A tryptophan at the end of an acidic loop marks this site on a DinB-like domain-containing protein from Chloroflexota. The rest of the site comprises a second loop and helical surfaces that mix charged and hydrophobic side chains. All structures and outcomes here come from computation, with no affinity measured.

Target sequence: MATAAEMRQQLAANRAAFKEALSALGGKWEQAAPDDEWTPRKVAEHAIGADVLFSTRCLEAMQSKPSEWERKPLENLDTALATLDAATAIADRAYRYVEDHDLLKMGNPVTDTYPKNVGGILQNAIDHLAEHTATLKKRA

Starting antibody Fv: VH: EVKLVESGGDLVKPGGSLKLSCAASGFTFSDYKMSWVRQTPDKRLEWVATISEDGNLKYYPDSVKGRFTISRDNAKNTLYLQIDSLKSEDTAIYFCARLASSGVFRYWGQGTSVTVSS VL: DIVMTQSPATLSVTPGDRVSLSCRASQTIDNELHWYQQKSHESPRLLIKFASESASGIPSRFSGSGSGSDFTLSINSVEPEDVGVYYCQNYLFYSITFGGGTKLEIK

Predicted structure:
């Protein structure tokens, strides 16, 4: 079983990889996607929104007040990168103090695919960023 | 033309094991997540497994978690489903399907039939 | 997980009728709802993606509408070859959910 520190480290690494993949898109931001795939813009809107959602669920489970967040359209790549930076700040606040004993605290990871605790929230956040990073790399 | 062909369905006894295969062609297999979806005799469709493009991330509903294992061999363009500890409720037609990043299933195989009977 | 509820369970119609099939999600899913048709002895066939976008090659008599949690598949003039079962489907955070299906049959 991964420690809280290992999960925080993996989440940070996955967010950095996502930012790198997002940055690499350049002029392909709204490039049409084949075969029922999301455009890069749609992928980024979904991935960043979900990242904030998982951070919010973790704050709630840790009995902390969630940050205010308003979902906005990501009109261009610069906006997407700035929005990801804001989401990163929320994530830092949410996960910074999570320790091993906190992983079993009851929480809502959104789906039954994950344990209904802080550990499940973190694991979903980790997996979700990895998934959408892979998708963005296919668009580059 | 995208083509998915399942095989390995059989009549098995409760508690047995079975490995299903899906041969893929007509697309770059390693670029796509793949799923198994089953259809029970009452015609309900039920998702049972998804695997990431590189095979490193695997997802299951609670109903099959711990008994089903999805895998892929990208060099052979083949998707697998290992089914252990078979139960009567696992009786179904098992479809291989290509999962788009959007969650859409445009391409399905013909299905392979699994029957669990004493 | 999201529960997808389809109604009616069975719909018996006369060719030429306009029909509507309902799908309701247990929580909002925006437009992340897809429709499939399955004819006897066939694999499911994608009809509508993202609630309202026709898949390539689908007859124009099929249309989808709705957003949030209530969705409708419409067939504006049913033809005999439309007999089959219709499913709605959602994908959310690695969870994939199908509705129970609506069987369309000719009187």
């Amino acid at each position: 079983m991964a420690t809280a520190a290992e999960m925080r480290q993996q989440l940070a690494a996955n967010r950095a990889a996502f930012k790198e993949a997002l940055s690499a898109l350049g002029g392909k931001w709204e490039q049409a996607a084949p075969d029922d795939e999301w455009t890069p813009r749609k992928v980024a809107e979904h991935a960043i929104g979900a990242d904030v959602l998982f951070s919010t669920r973790c704050l709630e489970a840790m009995q902390s007040k969630p940050s205010e967040w308003e979902r906005k359209p990501l009109e261009n790549l610069d906006t997407a990168l700035a929005t990801l930076d804001a989401a990163t700040a929320i994530a830092d606040r949410a996960y910074r103090y999570v320790e091993d004993h906190d992983l079993l605290k009851m929480g809502n990871p959104v789906t039954d695919t994950y344990p209904k605790n802080v550990g499940g929230i973190l694991q979903n956040a980790i997996d979700h960023l990895a998934e959408h990073t892979a998708t963005l790399k296919k668009r580059a | 033309e995208v083509k998915l062909v399942e095989s390995g369905g059989d009549l098995v006894k409760p508690g047995g094991s079975l490995k299903l295969s899906c041969a893929a062609s007509g697309f770059t297999f390693s670029d796509y997540k793949m799923s198994w979806v089953r259809q029970t005799p009452d015609k309900r469709l039920e998702w049972v497994a998804t695997i990431s493009e590189d095979g490193n991330l695997k997802y299951y509903p609670d109903s099959v978690k711990g008994r089903f294992t999805i895998s892929r061999d990208n060099a052979k363009n083949t998707l697998y489903l290992q089914i252990d500890s078979l139960k009567s409720e696992d009786t179904a037609i098992y479809f291989c399907a290509r999962l788009a990043s959007s969650g859409v299933f445009r391409y399905w195989g013909q299905g392979t039939s699994v029957t669990v009977s004493s | 997980d999201i529960v997808m509820t389809q109604s009616p369970a069975t719909l018996s119609v006369t060719p030429g009728d306009r029909v509507s099939l309902s799908c309701r999600a247990s929580q909002t899913i925006d437009n992340e709802l897809h429709w499939y048709q399955q004819k006897s002895h066939e694999s499911p066939r994608l009809l509508i993606k993202f609630a309202s976008e026709s898949a390539s090659g689908i007859p124009s008599r099929f249309s989808g509408s709705g957003s949030g949690s209530d969705f409708t598949l419409s067939i504006n003039s049913v033809e005999p070859e439309d007999v089959g079962v219709y499913y709605c489907q959602n994908y959310l955070f690695y969870s994939i959910t199908f509705g129970g299906g609506t069987k369309l049959e000719i009187k």

Binder residues carry H: for the heavy chain or L: for the light, and target residues have no prefix. Numbering is sequential along each chain. Each candidate is compared with the parent sequence, the best design up to that point.

## Candidate 1

Mutating H:tyrosine 59 to glutamine is predicted to make the antibody bind better. In CDR-H2, the tyrosine rests against Thr113, whereas glutamine lies against Tyr114 and hydrogen-bonds to it. The flexible amide probably suits this polar loop better than a rigid ring. H:Gln59 is carried forward.

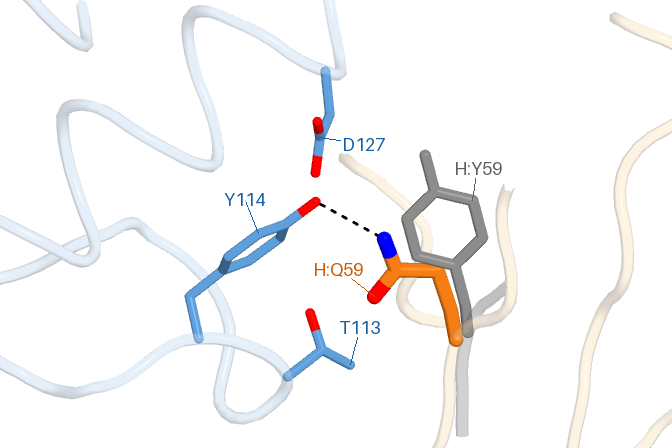
H:tyrosine 59 to glutamine near Thr113, Tyr114 and Asp127, with the old side chain gray, the new one orange and target residues blue. The close-ups each come from a single predicted structure, whose polar contacts are dashed; some don't hold up in repeat predictions, and the text doesn't count them.

## Candidate 2

The binder bearing L:serine 95 to arginine underperforms the parent sequence in the prediction. This CDR-L3 serine only grazes Thr111. Arginine forms a salt bridge with Asp112, but the pose shifts, H:Trp47 leaves Thr113, and H:Asp31 loses its backbone hydrogen bond to Lys138. Accommodating the long side chain seems to cost more than the bridge returns, so serine stays.

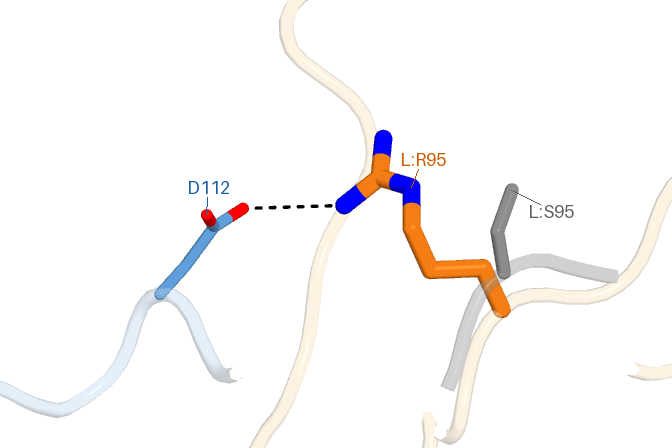
L:serine 95 to arginine beside Asp112, with the old binder overlaid on the new pose.

## Candidate 3

Consider H:glutamate 53 to serine, L:lysine 49 to arginine and L:tyrosine 94 to leucine together. Predicted affinity is raised. In CDR-H2, H:Ser53 replaces a salt bridge to Lys138 with a hydrogen bond. The framework residue L:Arg49 keeps the lysine's bridge to Asp36 and trades the one to Asp35 for a hydrogen bond to its backbone. In CDR-L3, L:Leu94 still sits against Asp127, His128 and Glu131, without the tyrosine's hydrogen bonds or its Tyr114 contact. No mutation can take sole credit, and all three are kept.

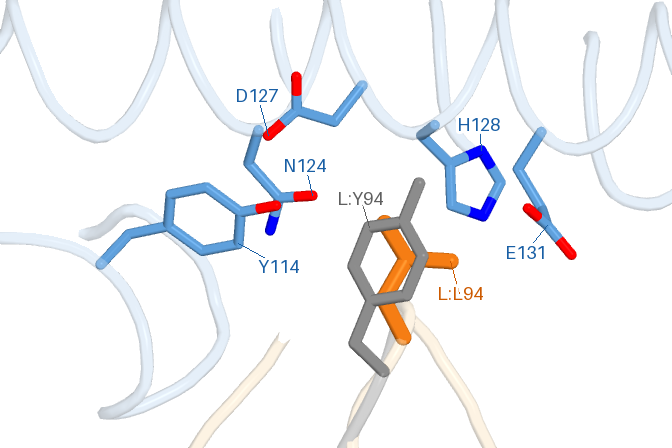
L:tyrosine 94 to leucine among Tyr114, Asn124, Asp127, His128 and Glu131.

## Candidate 4

Where H:serine 101 becomes lysine, modelled affinity falls sharply. This CDR-H3 serine hydrogen-bonds to Glu37 and the Trp38 backbone. Lysine retains only the bond from its own backbone to Glu37 and reaches over to Thr135, while H:Asp31 and H:Ser53 lose their bonds to Lys138. A positive charge may be unwelcome so near that target lysine. The mutation is dropped.

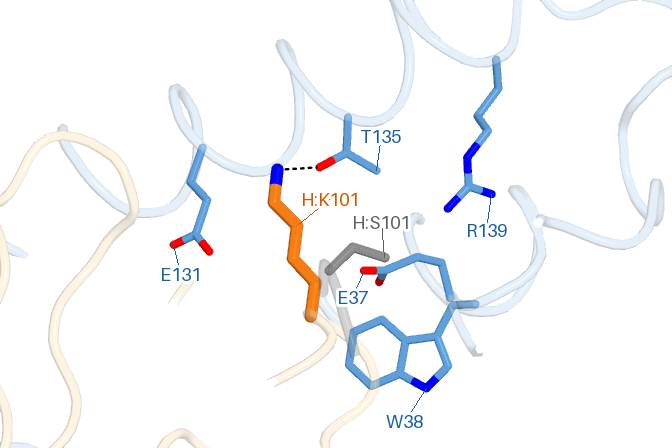
H:serine 101 to lysine with Glu37, Trp38, Glu131, Thr135 and Arg139.

## Candidate 5

Applied to the parent sequence, H:serine 101 to lysine, L:aspartate 30 to tyrosine and L:serine 95 to arginine are predicted to strongly disfavor binding. H:Lys101 again gives up the Trp38 backbone bond and reaches Thr135. In CDR-L1, L:Tyr30 meets Arg71, where the aspartate has no stable contact. L:Arg95 exchanges Thr111 for faint contact with Val110 and Asp112, and the pose moves. The lysine and arginine each fare poorly alone, so the tyrosine cannot be judged. None is retained.

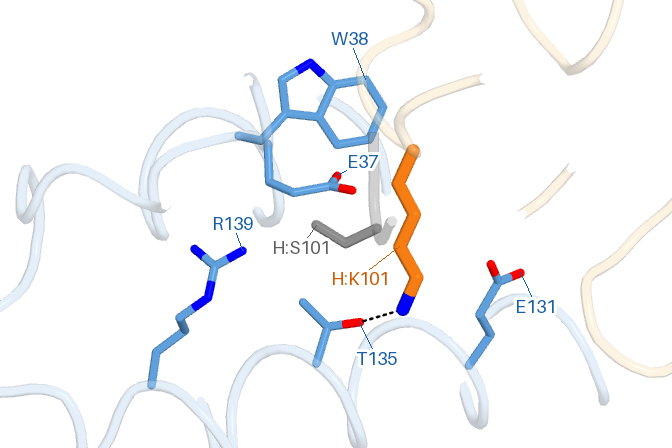
H:serine 101 to lysine in this combination, with Glu37, Trp38, Glu131, Thr135 and Arg139.

## Candidate 6

For the variant combining H:glutamine 59 to tyrosine, H:serine 101 to lysine and L:aspartate 30 to tyrosine, we'd expect much weaker binding. The complex cannot be placed reliably, so its contacts offer no explanation. It removes the glutamine that bonds to Tyr114 and repeats an unfavorable lysine, either of which may contribute. The parent sequence stands.

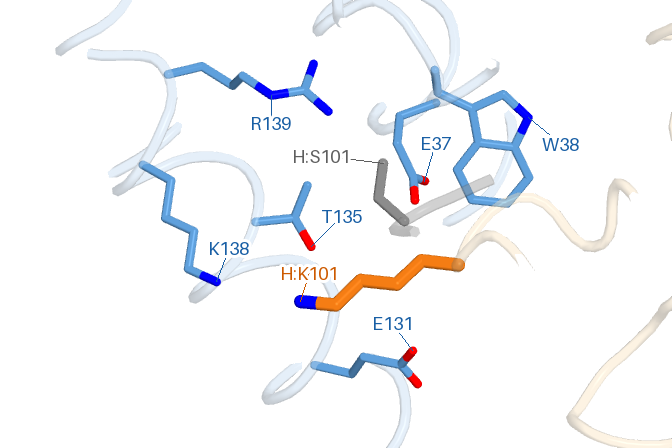
H:serine 101 to lysine, drawn with Glu37, Trp38, Glu131, Thr135, Lys138 and Arg139.

## Candidate 7

Changing L:glutamate 32 to aspartate makes the antibody bind better in the model. This CDR-L1 position keeps its salt bridge to Lys42, and now also nestles against Trp38 and hydrogen-bonds to it. Elsewhere, L:Phe93 gains contact with His46. The shorter side chain apparently places its carboxylate where it can serve both lysine and tryptophan. L:Asp32 joins the parent sequence.

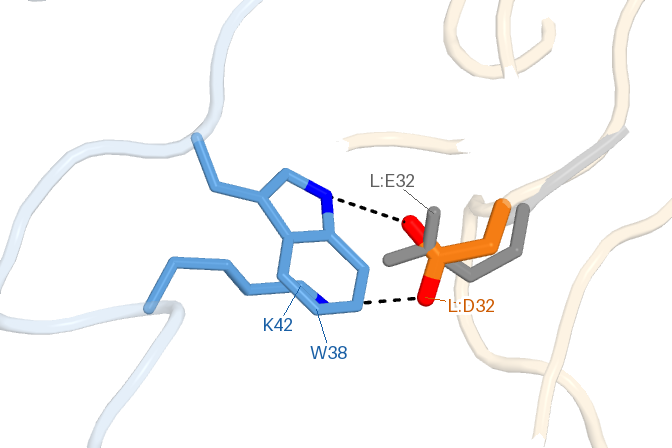
L:glutamate 32 to aspartate beside Trp38 and Lys42.

## Candidate 8

The binder bearing H:serine 102 to asparagine, L:aspartate 32 to arginine and L:leucine 92 to methionine is predicted to fall far short of the parent sequence. In CDR-H3, H:Asn102 preserves the serine's contacts with the Asp36 backbone and Trp38, and adds Glu37. L:Arg32 bonds to His46, but loses the Lys42 bridge and Trp38 hydrogen bond and brings its charge near Arg71. In CDR-L3, L:Met92 abandons Trp38 and His46 and only brushes Thr111. Charge reversal and lost packing are both plausible causes, and all three mutations are discarded.

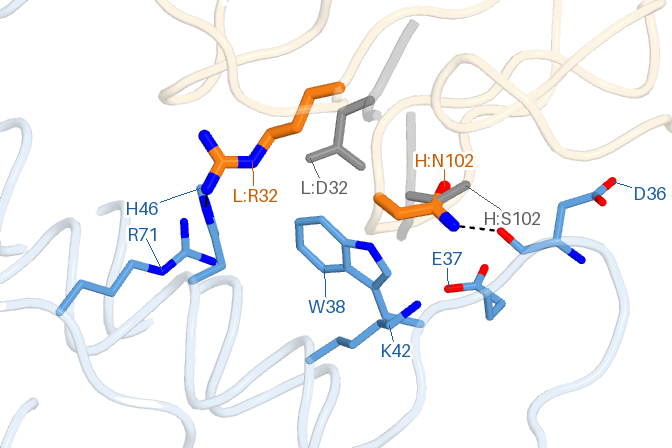
H:serine 102 to asparagine and L:aspartate 32 to arginine, with Asp36, Glu37, Trp38, Lys42, His46 and Arg71.

## Candidate 9

Consider H:serine 102 to lysine alone. Computed affinity is greatly lowered. Lysine still touches Trp38, but loses the hydrogen bond to the Asp36 backbone and forms no salt bridge with the acidic loop. The L:Asp32 bridge to Lys42 also disappears. The position likely needs a short hydrogen-bond donor more than a complementary charge, and serine remains.

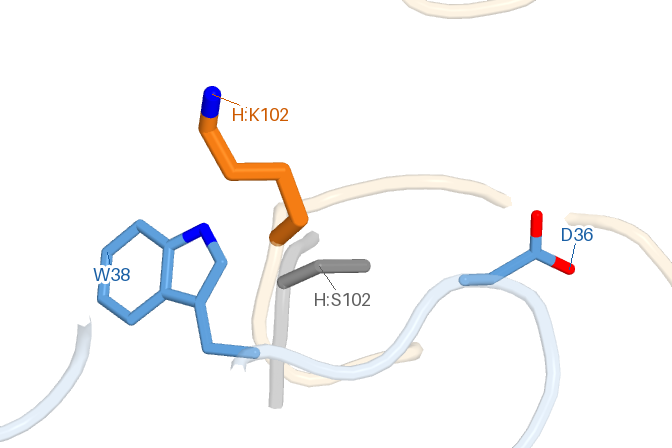
H:serine 102 to lysine next to Asp36 and Trp38.

## Candidate 10

Where L:tyrosine 91 is mutated to phenylalanine, predicted affinity slips. This CDR-L3 tyrosine makes only marginal contact with Glu131, and phenylalanine has no lasting target contact. The hydroxyl may offer a weak polar interaction or help position the loop, though the contacts explain little. Tyrosine is kept.

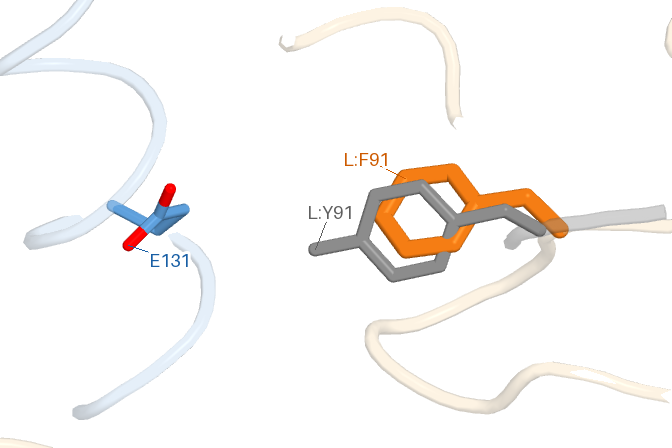
L:tyrosine 91 to phenylalanine near Glu131.

## Candidate 11

Applied together, H:tyrosine 32 to tryptophan, H:serine 102 to glycine and L:aspartate 32 to proline disfavor binding in the model. In CDR-H1, H:Trp32 lies against Asp35 and Glu37, where the tyrosine only skims Glu37 and Lys138. H:Gly102 loses the Asp36 backbone bond and most contact with Trp38. L:Pro32 still meets Trp38 but cannot hydrogen-bond to it or pair with Lys42. The lost polar contacts may outweigh the added packing, though the effects cannot be separated. The parent sequence is unchanged.

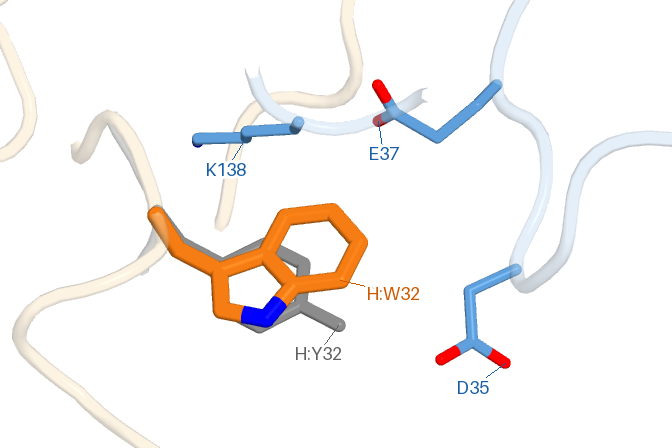
H:tyrosine 32 to tryptophan with Asp35, Glu37 and Lys138.

## Candidate 12

For H:arginine 106 to tyrosine, we'd expect binding far weaker than the parent sequence's. This CDR-H3 arginine lies against Asp36 and forms a salt bridge with it, while tyrosine hardly reaches it. H:Ala100 and H:Val104 lose Asp36 too, suggesting that the charge pair holds this whole stretch against the target. Arginine stays.

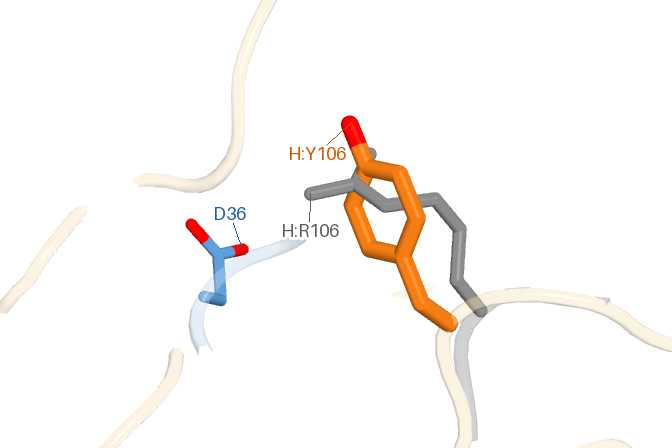
H:arginine 106 to tyrosine beside Asp36.

## Candidate 13

Mutating L:tyrosine 91 to glycine is predicted to make the antibody bind much worse. The faint Glu131 contact goes, and the heavy chain loses contacts with Thr113, Tyr114 and the Trp38 backbone. Since phenylalanine costs less, the ring probably supports the binding surface from within. Glycine is not adopted.

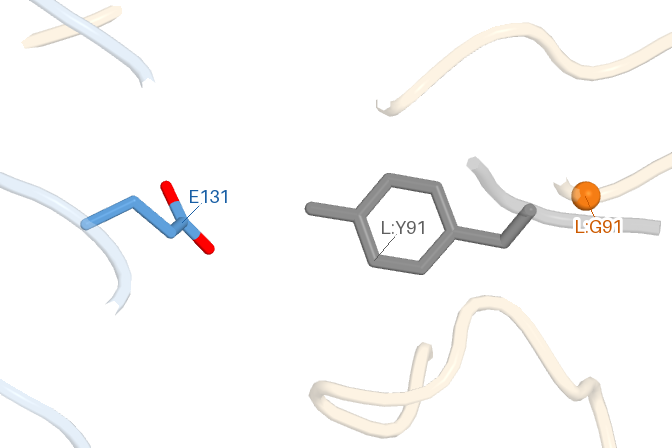
L:tyrosine 91 to glycine near Glu131.

## Candidate 14

The binder bearing H:serine 101 to aspartate is predicted to outperform the parent sequence. Aspartate gives up the serine's side-chain bonds to Glu37 and Trp38, keeps the backbone bond to Glu37, and gains a hydrogen bond to Thr135 and a salt bridge with Lys138. Lysine also reaches Thr135, so the difference likely lies in charge, with the Lys138 bridge outweighing repulsion from Glu37. H:Asp101 is carried forward.

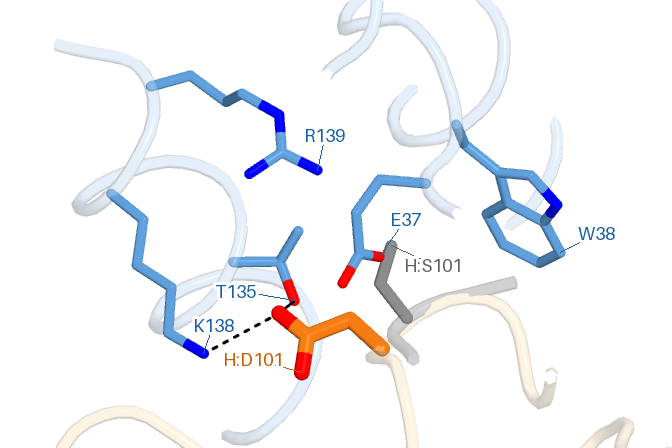
H:serine 101 to aspartate with Glu37, Trp38, Thr135, Lys138 and Arg139.

## The resulting design

Candidate 14 is the best overall, with a confidently modelled interface and predicted binding far better than the starting antibody's. It carries H:Ser53, H:Gln59, H:Asp101, L:Asp32, L:Arg49 and L:Leu94.

Final sequence: VH: EVKLVESGGDLVKPGGSLKLSCAASGFTFSDYKMSWVRQTPDKRLEWVATISSDGNLKQYPDSVKGRFTISRDNAKNTLYLQIDSLKSEDTAIYFCARLADSGVFRYWGQGTSVTVSS VL: DIVMTQSPATLSVTPGDRVSLSCRASQTIDNDLHWYQQKSHESPRLLIRFASESASGIPSRFSGSGSGSDFTLSINSVEPEDVGVYYCQNYLFLSITFGGGTKLEIK

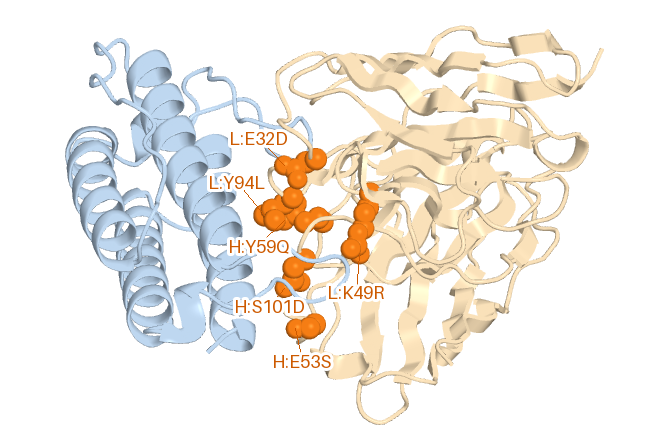
The whole final complex, with the target pale blue, the binder pale orange and side chains that differ from the start as orange spheres.

## What the target wants

The predictions favor charges matched to individual partners. H:Arg106 and L:Arg49 pair with Asp35 and Asp36, and H:Lys33 with Glu131. Short acidic side chains suit the target's lysines, with L:Asp32 at Lys42 and H:Asp101 at Lys138. Small or flexible polar residues suit the loops, with H:Ser102 at the Asp36 backbone and H:Gln59 at Tyr114.

Hydrophobic side chains complete the modelled interface. L:Phe50 and L:Leu92 cover Trp38, L:Phe93 meets His46, Ala50, Leu53 and Val110, and L:Leu94 lies against His128, although none of these is tested alone. L:Tyr91 is worth preserving despite its scant target contact.

The predictions argue against removing the H:Arg106 charge or the polar contacts of L:Asp32, and against long basic side chains at H:101, H:102 and L:95, even though acidic target residues lie nearby.